# Reading a nanobody interface on a PEP-utilising enzyme mobile domain

The surface this nanobody covers is built around helical stretches of its target, a PEP-utilising enzyme mobile domain-containing protein from the Terrabacteria group. One stretch presents Thr55, Pro56, Phe58, Ala59 and Leu60, and another presents Val78, Glu81 and Tyr82. Around them lie loop residues such as Gln41, Gly42 and Gly83, and a strand running from Arg22 to Thr24. All structures and outcomes here come from computer prediction rather than measurement, and real binding may differ.

Target sequence: MPVRAEQQTGNTIKGLGASPGRVTATARVLRGPEDFGQMKQGDVLVAAITTPAWTPLFALAAAVVTDVGGPLSHSSIVAREYGVPAVLGTGVATHRIHSGDVITVDGSGGVVTLP

Starting nanobody: QVQLVESGGGLVQPGGSLRLSCVASGFTISSYAMNWFRQAPGKEREFVAGVGIGNRLRYYADSVKGRFTVSRDDAKNTVYLQMNSLKPEDTGVYYCKRNDRNNGPFLWGQGTQVTVSS

Predicted complex (target, then binder):
């Protein structure tokens, strides 16, 4: 089962470019509803997966990055409808990104760049 | 050059209704999700309601569900917030906001005051 070297090497994480746009902002890794109060306007929302309860956070987010998500996932649908850049289905975002990191999310190319 | 201007605020008794408007100029809203936020004195801005591109997805804070309705009229370049069954805790300045896909400040309006007197 090949993982292409360029997808997950160095300071980048690759995933599905679910919603176009490119932003650089502070990451906020949220594990569940108990963490929602940590989200600030303009943060990059980083989560394992999102469900309908997470939707108001998309109004605050500069971008969204998830471990799990495909083209028809909640994250993909909401990000596109809200015009929020998104890279989904990375598999590793919540483990490689820490809250407070300044990251660049390229939702058009499906790439997250780490510090 | 680009701006959002809110109107329709005012003083209303509890249980009353108001309809807020947000008119955009310098750009067309058709490609953007549009949101309403509010701010009470001494508190942070909080999300109230949002409408996605194409007026299909609408989202509400729990505190306003069933009482407020957000809508958009892209032909008039305008977003609306219908507020029914108003409560004193709905008092605050209501802001219209455009989401942005790139680095840059989110576009905010100047706000319209809503006061629900007890």
């Amino acid at each position: 089962m090949p993982v292409r070297a360029e997808q997950q090497t160095g300071n980048t994480i690759k995933g599905l470019g679910a919603s176009p746009g490119r932003v650089t902002a502070t990451a906020r890794v949220l594990r569940g509803p108990e963490d929602f109060g940590q989200m600030k306007q303009g943060d990059v929302l980083v989560a394992a997966i999102t469900t309908p309860a997470w939707t108001p956070l998309f109004a605050l987010a500069a971008a969204v990055v998830t471990d799990v998500g495909g083209p028809l996932s909640h994250s993909s649908i909401v990000a596109r409808e809200y015009g929020v850049p998104a890279v989904l289905g990375t598999g590793v975002a919540t483990h490689r990104i820490h809250s407070g990191d300044v990251i660049t999310v390229d939702g058009s190319g499906g790439v997250v760049t780490l510090p | 050059q680009v701006q959002l201007v809110e109107s329709g605020g005012g003083l209303v008794q509890p249980g009353g209704s108001l309809r807020l408007s947000c008119v955009a100029s310098g750009f067309t809203i058709s490609s953007y999700a549009m949101n309403w936020f509010r701010q009470a004195p001494g508190k942070e801005r909080e999300f109230v309601a949002g409408v996605g591109i194409g007026n299909r997805l609408r989202y509400y804070a729990d505190s306003v569900k069933g009482r407020f309705t957000v809508s958009r009229d892209d032909a008039k370049n305008t977003v609306y917030l219908q507020m029914n069954s108003l409560k004193p805790e709905d008092t605050g300045v209501y802001y219209c906001k455009r989401n942005d896909r790139n680095n840059g400040p989110f576009l905010w309006g100047q706000g319209t005051q809503v006061t629900v007197s007890s």

Residues are numbered sequentially along each chain, not by an antibody scheme. Each step makes one swap in the binder and compares it with the running best, initially the starting nanobody.

## 1. Position 102 in CDR3

What happens if we change asparagine 102 to arginine? The asparagine hydrogen-bonds to the backbone of the target's Arg22.

The variant ranks worse. Its position on the target becomes uncertain, so we cannot read new contacts. A long, positive side chain may be a poor substitute for a compact amide beside a target arginine.

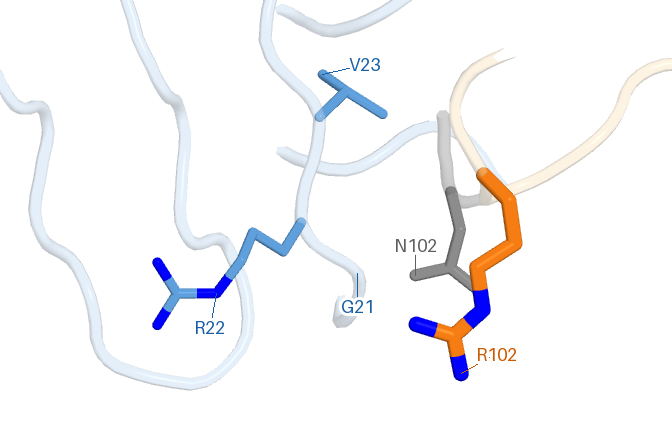
Asparagine 102 to arginine beside the target's Gly21, Arg22 and Val23, with the old side chain gray, the new one orange and target residues blue. Here and below, any dashes link polar atoms that lie close in one sampled model; the text follows the consensus of the predictions, so the two can differ.

## 2. Position 53 in CDR2

How does the design respond to changing isoleucine 53 to threonine? Ile53 makes a backbone-to-backbone hydrogen bond with the target's Glu81.

Predicted affinity is lower, and no reliable binding arrangement emerges. Threonine has the same backbone groups, so the side chain presumably matters too, perhaps through its size or hydrophobicity.

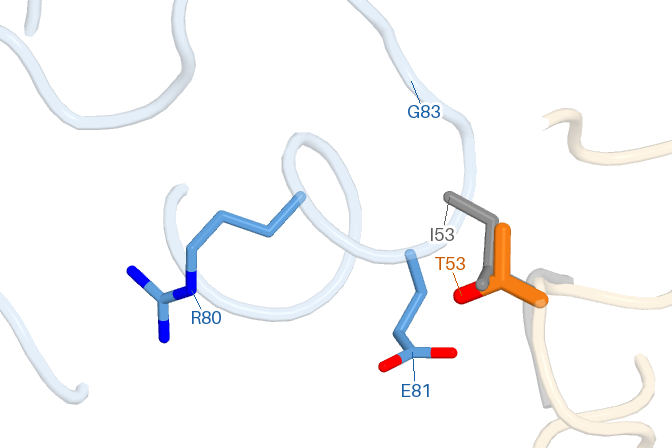
Isoleucine 53 to threonine, with the target's Arg80, Glu81 and Gly83.

## 3. Position 51 in CDR2

What about valine 51 to proline, at a residue that only grazes the target's Tyr82?

The modelled interaction gets weaker, and the binder cannot be placed with confidence. With so little direct contact to lose, the likelier cause is internal: proline restricts the backbone and could distort the start of CDR2.

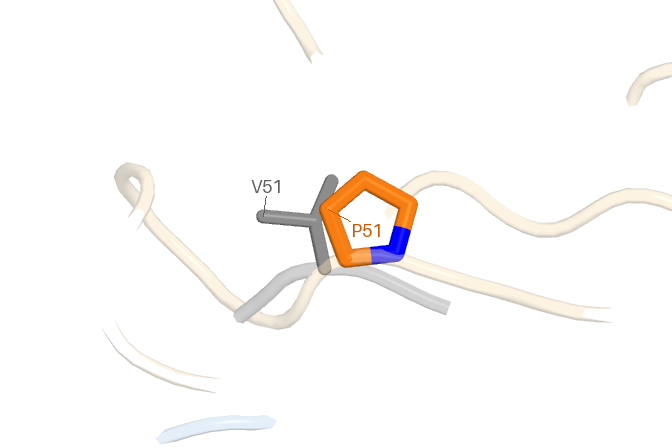
Valine 51 to proline, with no target residue close enough to be drawn.

## 4. Position 101 in CDR3

What follows from changing arginine 101 to asparagine? The arginine hydrogen-bonds to the target's Ser19 and the backbone of Pro20, rests against Pro20 and Gly83, and pairs its own backbone with that of Arg22.

The swap is expected to reduce affinity, and it leaves the docking unresolved. Asparagine can donate hydrogen bonds, but it probably lacks the reach to reproduce these.

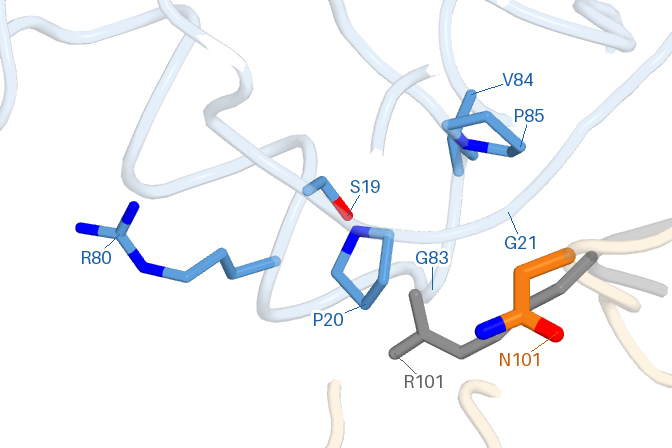
Arginine 101 to asparagine, with target residues including Ser19, Pro20 and Gly83.

## 5. Position 106 in CDR3

Where does changing phenylalanine 106 to asparagine take us? The ring lies against the target's Gln41 and Gly42.

This design ranks worse, with no dependable model of the complex. A small polar amide probably cannot supply the broad, flat packing surface that the ring offers this target loop.

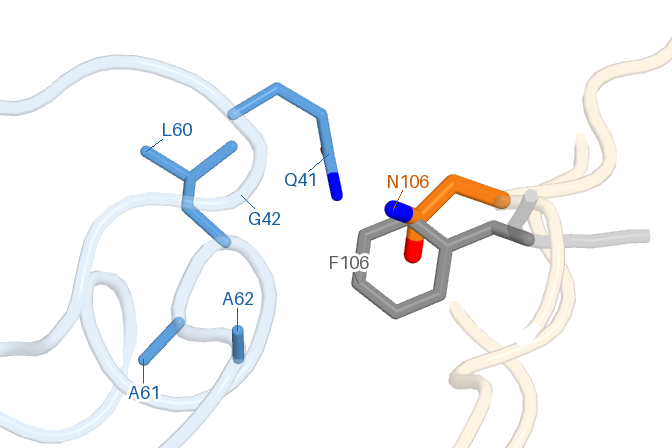
Phenylalanine 106 to asparagine, with target residues including Gln41, Gly42 and Leu60.

## 6. Position 53 in CDR2

What if we change isoleucine 53 to valine? The residue whose backbone bonds to that of the target's Glu81 stays branched and hydrophobic, but loses a carbon.

Predicted affinity falls, and the binder's placement is again doubtful. Threonine's polarity therefore cannot be the whole story at this position. Both replacements are shorter than isoleucine, so its exact shape may count.

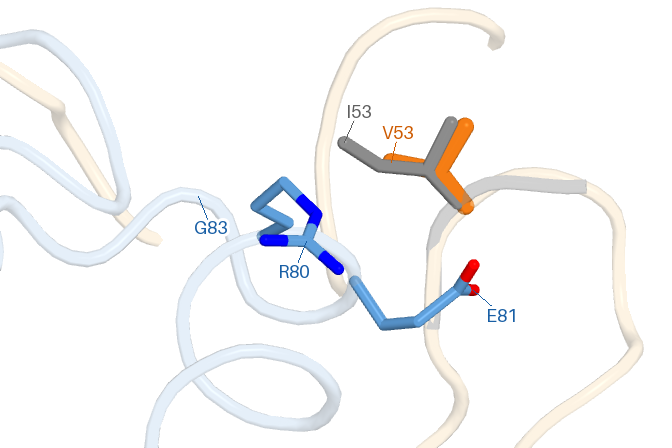
Isoleucine 53 to valine, with the target's Arg80, Glu81 and Gly83.

## 7. Position 101 in CDR3

How does arginine 101 to tyrosine compare? An aromatic ring replaces the side chain that reaches the target's Ser19, Pro20 and Gly83.

The modelled interaction weakens, and no trustworthy contacts can be read. Since neither a small amide nor a large ring stands in for it, arginine's flexible length or its charge seems useful in the starting design.

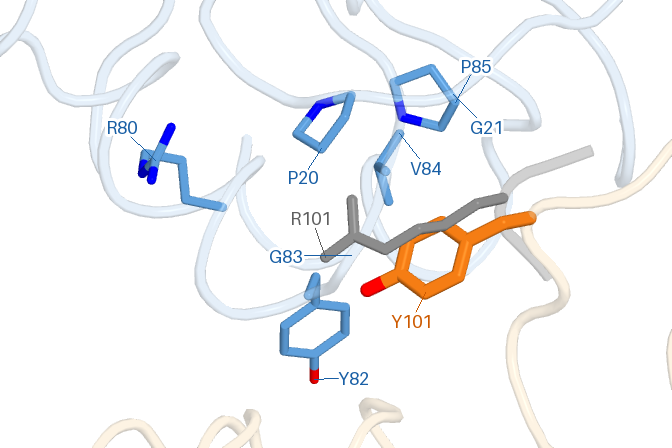
Arginine 101 to tyrosine, with the variant laid onto the earlier design's pose near the target's Pro20, Gly21 and Gly83.

## 8. Position 53 in CDR2

And isoleucine 53 to proline? This swap alters the backbone itself, where Ile53 hydrogen-bonds to the backbone of the target's Glu81.

It ranks worse and gives no settled binding mode. Proline lacks an amide hydrogen and could bend the loop, although threonine and valine lose ground without those handicaps. Losing isoleucine's shape may be enough.

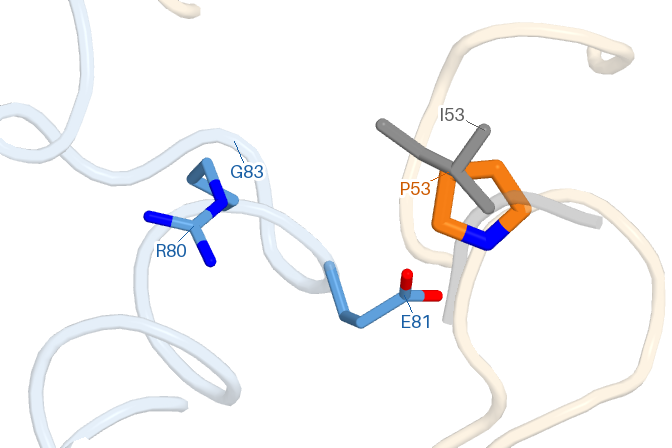
Isoleucine 53 to proline, with the target's Arg80, Glu81 and Gly83.

## 9. Position 100 in CDR3

What should we expect from aspartate 100 to serine? The aspartate makes only glancing contact with the target's Gly83.

Predicted affinity is much higher, and this design becomes the running best. Serine itself still just brushes Gly83, but its neighbours rearrange. The binder's Lys97 gains a hydrogen bond to the target's Gln41, while its Asn99 bonds to the backbone of Phe58 and packs against Ala59. The binder's Arg101 gives up its bonds to Ser19 and Pro20 and its packing on Gly83.

The benefit appears indirect. A smaller, uncharged residue may let CDR3 settle more closely against the helix carrying Phe58 and Ala59.

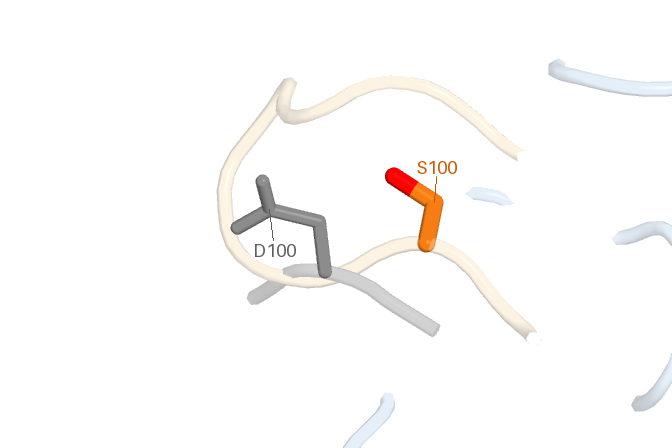
Aspartate 100 to serine, with no target residue close enough to be drawn.

## 10. Position 52 in CDR2

With Ser100 carried forward, what does glycine 52 to serine do? The glycine sits at the very edge of contact with the target's Glu81 and Tyr82.

The swap is expected to reduce affinity. Serine does hydrogen-bond to Glu81 and packs against both residues, but the binder's Phe106 loses touch with the target's Gly42. A side chain in this tight spot may nudge the whole binder, so added local contacts need not improve the overall fit.

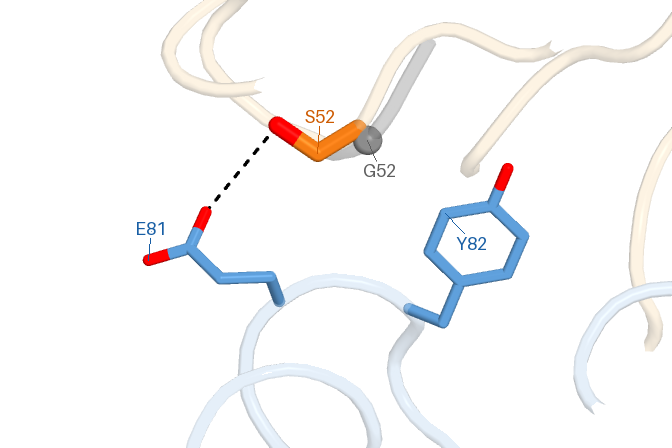
Glycine 52 to serine, with the target's Glu81 and Tyr82.

## 11. Position 99 in CDR3

What comes of changing asparagine 99 to tyrosine? In the running best, Asn99 hydrogen-bonds to the backbone of the target's Phe58 and nestles against Ala59 and Tyr82.

The variant ranks far worse, and the prediction no longer settles on a pose. Asparagine sits between the two helical stretches, where a bulky ring probably cannot fit and make the same bond.

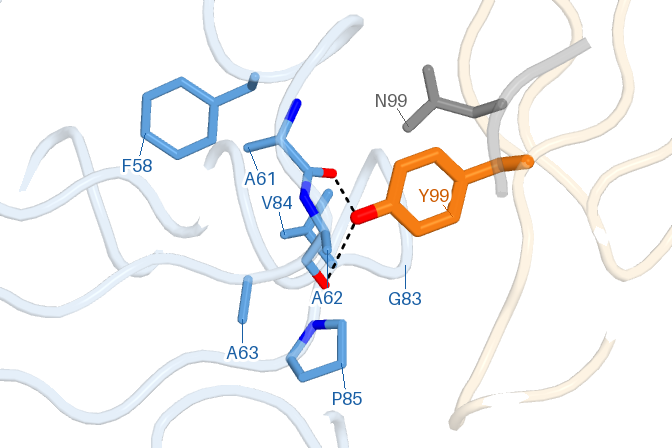
Asparagine 99 to tyrosine, with target residues including Phe58, Ala61 and Gly83.

## 12. Position 59 in CDR2

How does tyrosine 59 to tryptophan fare? The binder's Tyr59 lies against the target's Thr55, Val78 and Tyr82.

The modelled interaction gets much weaker. Tryptophan touches the same residues, yet the bond from the binder's Lys97 to the target's Gln41 disappears. The larger ring may shift the binder, but the local contacts do not explain so large a drop.

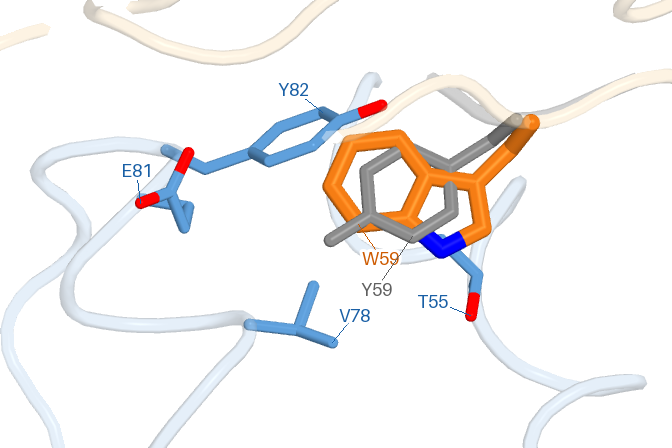
Tyrosine 59 to tryptophan, with the target's Thr55, Val78, Glu81 and Tyr82.

## 13. Position 106 in CDR3

What if phenylalanine 106 goes to leucine, another hydrophobic residue? In the running best, the ring covers the target's Gln41, Gly42 and Leu60.

Predicted affinity drops sharply. Leucine reaches only Gln41, and the binder's Lys97 and Trp108 both lose their hydrogen bonds to that glutamine. Hydrophobicity alone seems insufficient. The ring probably bridges the target's loop and helix while holding Gln41 within reach of its partners.

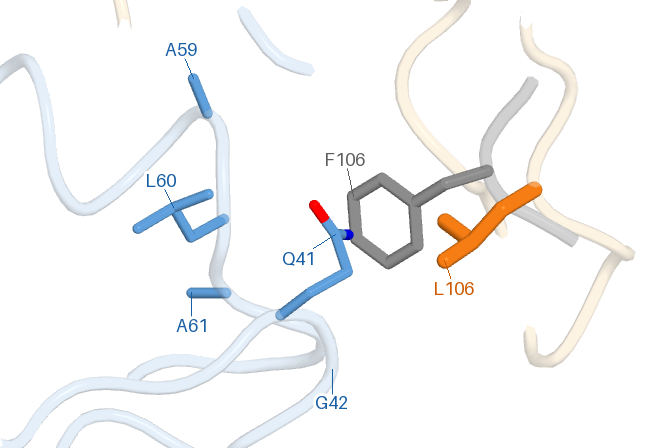
Phenylalanine 106 to leucine, with target residues including Gln41, Gly42 and Leu60.

## 14. Position 53 in CDR2

What does isoleucine 53 to lysine bring, a positive charge beside an acid? Ile53 now both packs against the target's Glu81 and bonds to its backbone.

The design ranks worse. Lysine keeps the packing, but loses the backbone bond and forms no salt bridge. Farther away, the binder's Lys97 lets go of Gln41 and its Phe106 leaves Gly42. As with the other replacements here, the likely loss is isoleucine's particular fit, which may position the loop.

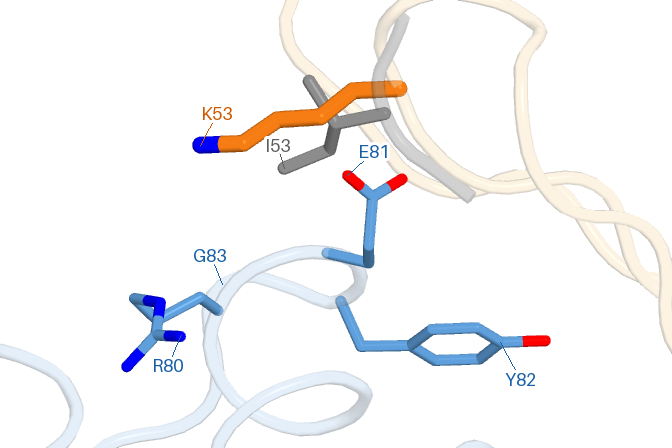
Isoleucine 53 to lysine, with the target's Arg80, Glu81, Tyr82 and Gly83.

## 15. Position 99 in CDR3

How much does asparagine 99 to aspartate matter? The shape hardly changes at the residue that bonds to the target's Phe58 backbone and packs against Ala59 and Tyr82.

The swap is expected to reduce affinity greatly, and no convincing pose remains. Aspartate's side chain cannot donate a hydrogen bond to a backbone carbonyl, and its charge would be costly to bury. Taken with tyrosine, this suggests the site needs both small size and a neutral donor.

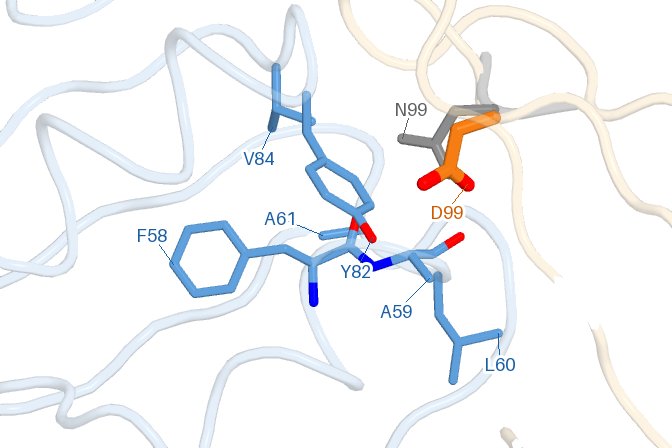
Asparagine 99 to aspartate, with the variant laid onto the earlier design's pose near the target's Phe58, Ala59 and Tyr82.

## 16. Position 102 in CDR3

How does asparagine 102 to arginine behave with Ser100 in place? Asn102 still hydrogen-bonds to the backbone of the target's Arg22.

It ranks worse here too, though this time the contacts are readable. Arginine packs against the target's Pro20 and Gly21 and makes a backbone-to-backbone bond with Gly83. The binder's Asn99 gains a bond to the backbone of Tyr82, while its Asn103 trades Val23 and Thr24 for the backbone of Arg22. The loop tip seems to slide along the target strand into a less favorable arrangement.

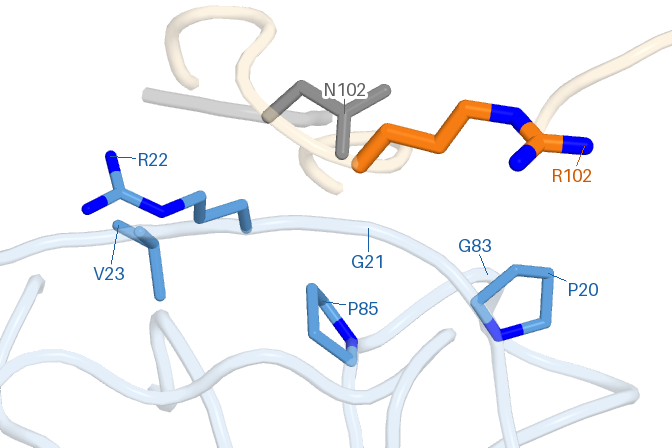
Asparagine 102 to arginine, with target residues including Pro20, Gly21, Arg22 and Gly83.

## 17. Position 55 in CDR2

What can asparagine 55 to phenylalanine change, when the binder's Asn55 has no consistent contact with the target?

The modelled interaction gets much stronger, making this the new running best. The backbone of Phe55 hydrogen-bonds to the target's Glu81, and so do the backbones of the binder's Gly54, Arg56 and Leu57. The ring itself shows no packing against the target. It probably favors a loop shape that turns backbone amide groups toward the glutamate, cradling its negative charge.

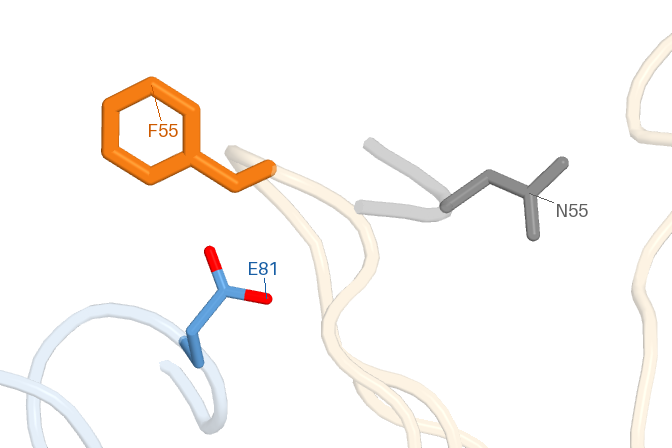
Asparagine 55 to phenylalanine beside the target's Glu81, with the old binder laid onto the new pose.

## 18. Position 51 in CDR2

Keeping Ser100 and Phe55, what do we get from valine 51 to isoleucine? The valine only skims the target's Tyr82.

Predicted affinity is essentially unchanged, and the running best keeps valine. Isoleucine touches Tyr82 just as lightly. Set beside the proline result, this suggests a supporting position that accepts a similar branched residue so long as the backbone is undisturbed.

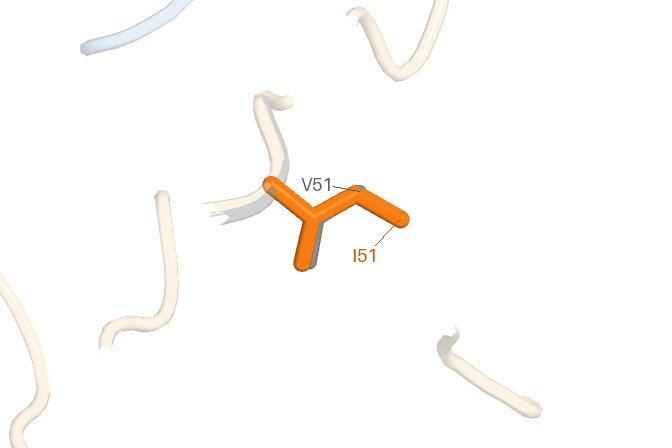
Valine 51 to isoleucine, with no target residue close enough to be drawn.

## 19. Position 106 in CDR3

What is the effect of phenylalanine 106 to arginine? A long, charged side chain replaces the ring spanning the target's Gln41, Gly42 and Leu60.

The variant ranks far worse. Arginine retains contact only with Gln41, and the binder's Lys97 loses its bond to that residue. Amide, aliphatic and charged replacements all lower predicted affinity here, which points to the flat aromatic shape as the useful feature.

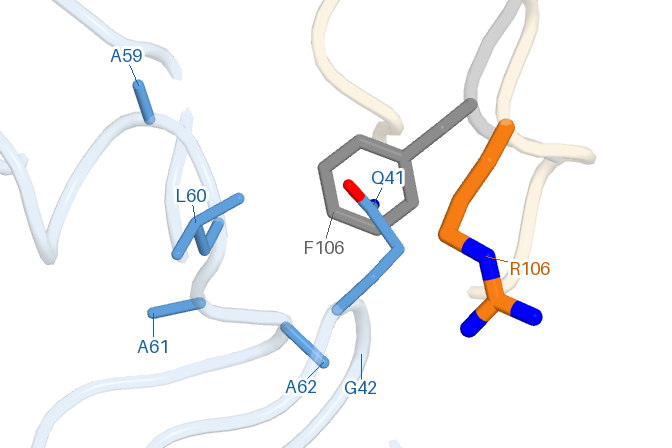
Phenylalanine 106 to arginine, with target residues including Gln41, Gly42 and Leu60.

## What this target asks of a binder

The best design overall comes from step 17 and carries two swaps, aspartate 100 to serine and asparagine 55 to phenylalanine. It ranks far better than the starting nanobody, and its interface is predicted with confidence.

Final nanobody: QVQLVESGGGLVQPGGSLRLSCVASGFTISSYAMNWFRQAPGKEREFVAGVGIGFRLRYYADSVKGRFTVSRDDAKNTVYLQMNSLKPEDTGVYYCKRNSRNNGPFLWGQGTQVTVSS

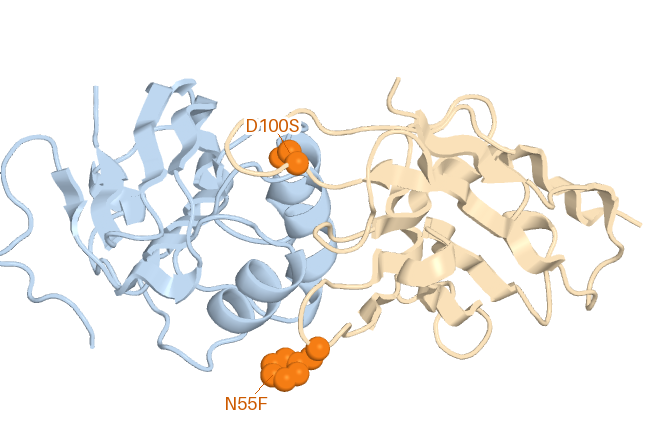
The final complex, with the target pale blue, the binder pale orange and the side chains that differ from the start as orange spheres.

The predictions favor a binder that holds the target's Glu81 with the CDR2 backbone from positions 53 to 57, with glycine at 52, isoleucine at 53 and phenylalanine at 55. They also favor enclosing the target's Tyr82 with the binder's Ala33, Asn35, Tyr59 and Asn99. Position 59 does better with tyrosine than with the larger tryptophan. Position 99 appears to need a small, neutral hydrogen-bond donor for the target's Phe58 backbone, with serine preferred to aspartate next door at 100.

On the other side, the modelled interface relies on an aromatic ring at 106 across the target's Gln41, Gly42 and Leu60, with the binder's Lys97 and Trp108 bonding to Gln41. The framework's Phe37 and Phe47 cover the target's Pro56, Ala59 and Leu60, although no step tests them.

The predictions disfavor proline at 51 or 53, bulk or negative charge at 99, arginine at 102 and loss of the ring at 106. Replacing Arg101 also ranks worse in the starting design, though it is not among the final design's main contacts. Both large predicted gains come from loop positions that hardly touch the target beforehand, so the predictions favor keeping the close-fitting side chains and tuning the residues that shape the loops around them.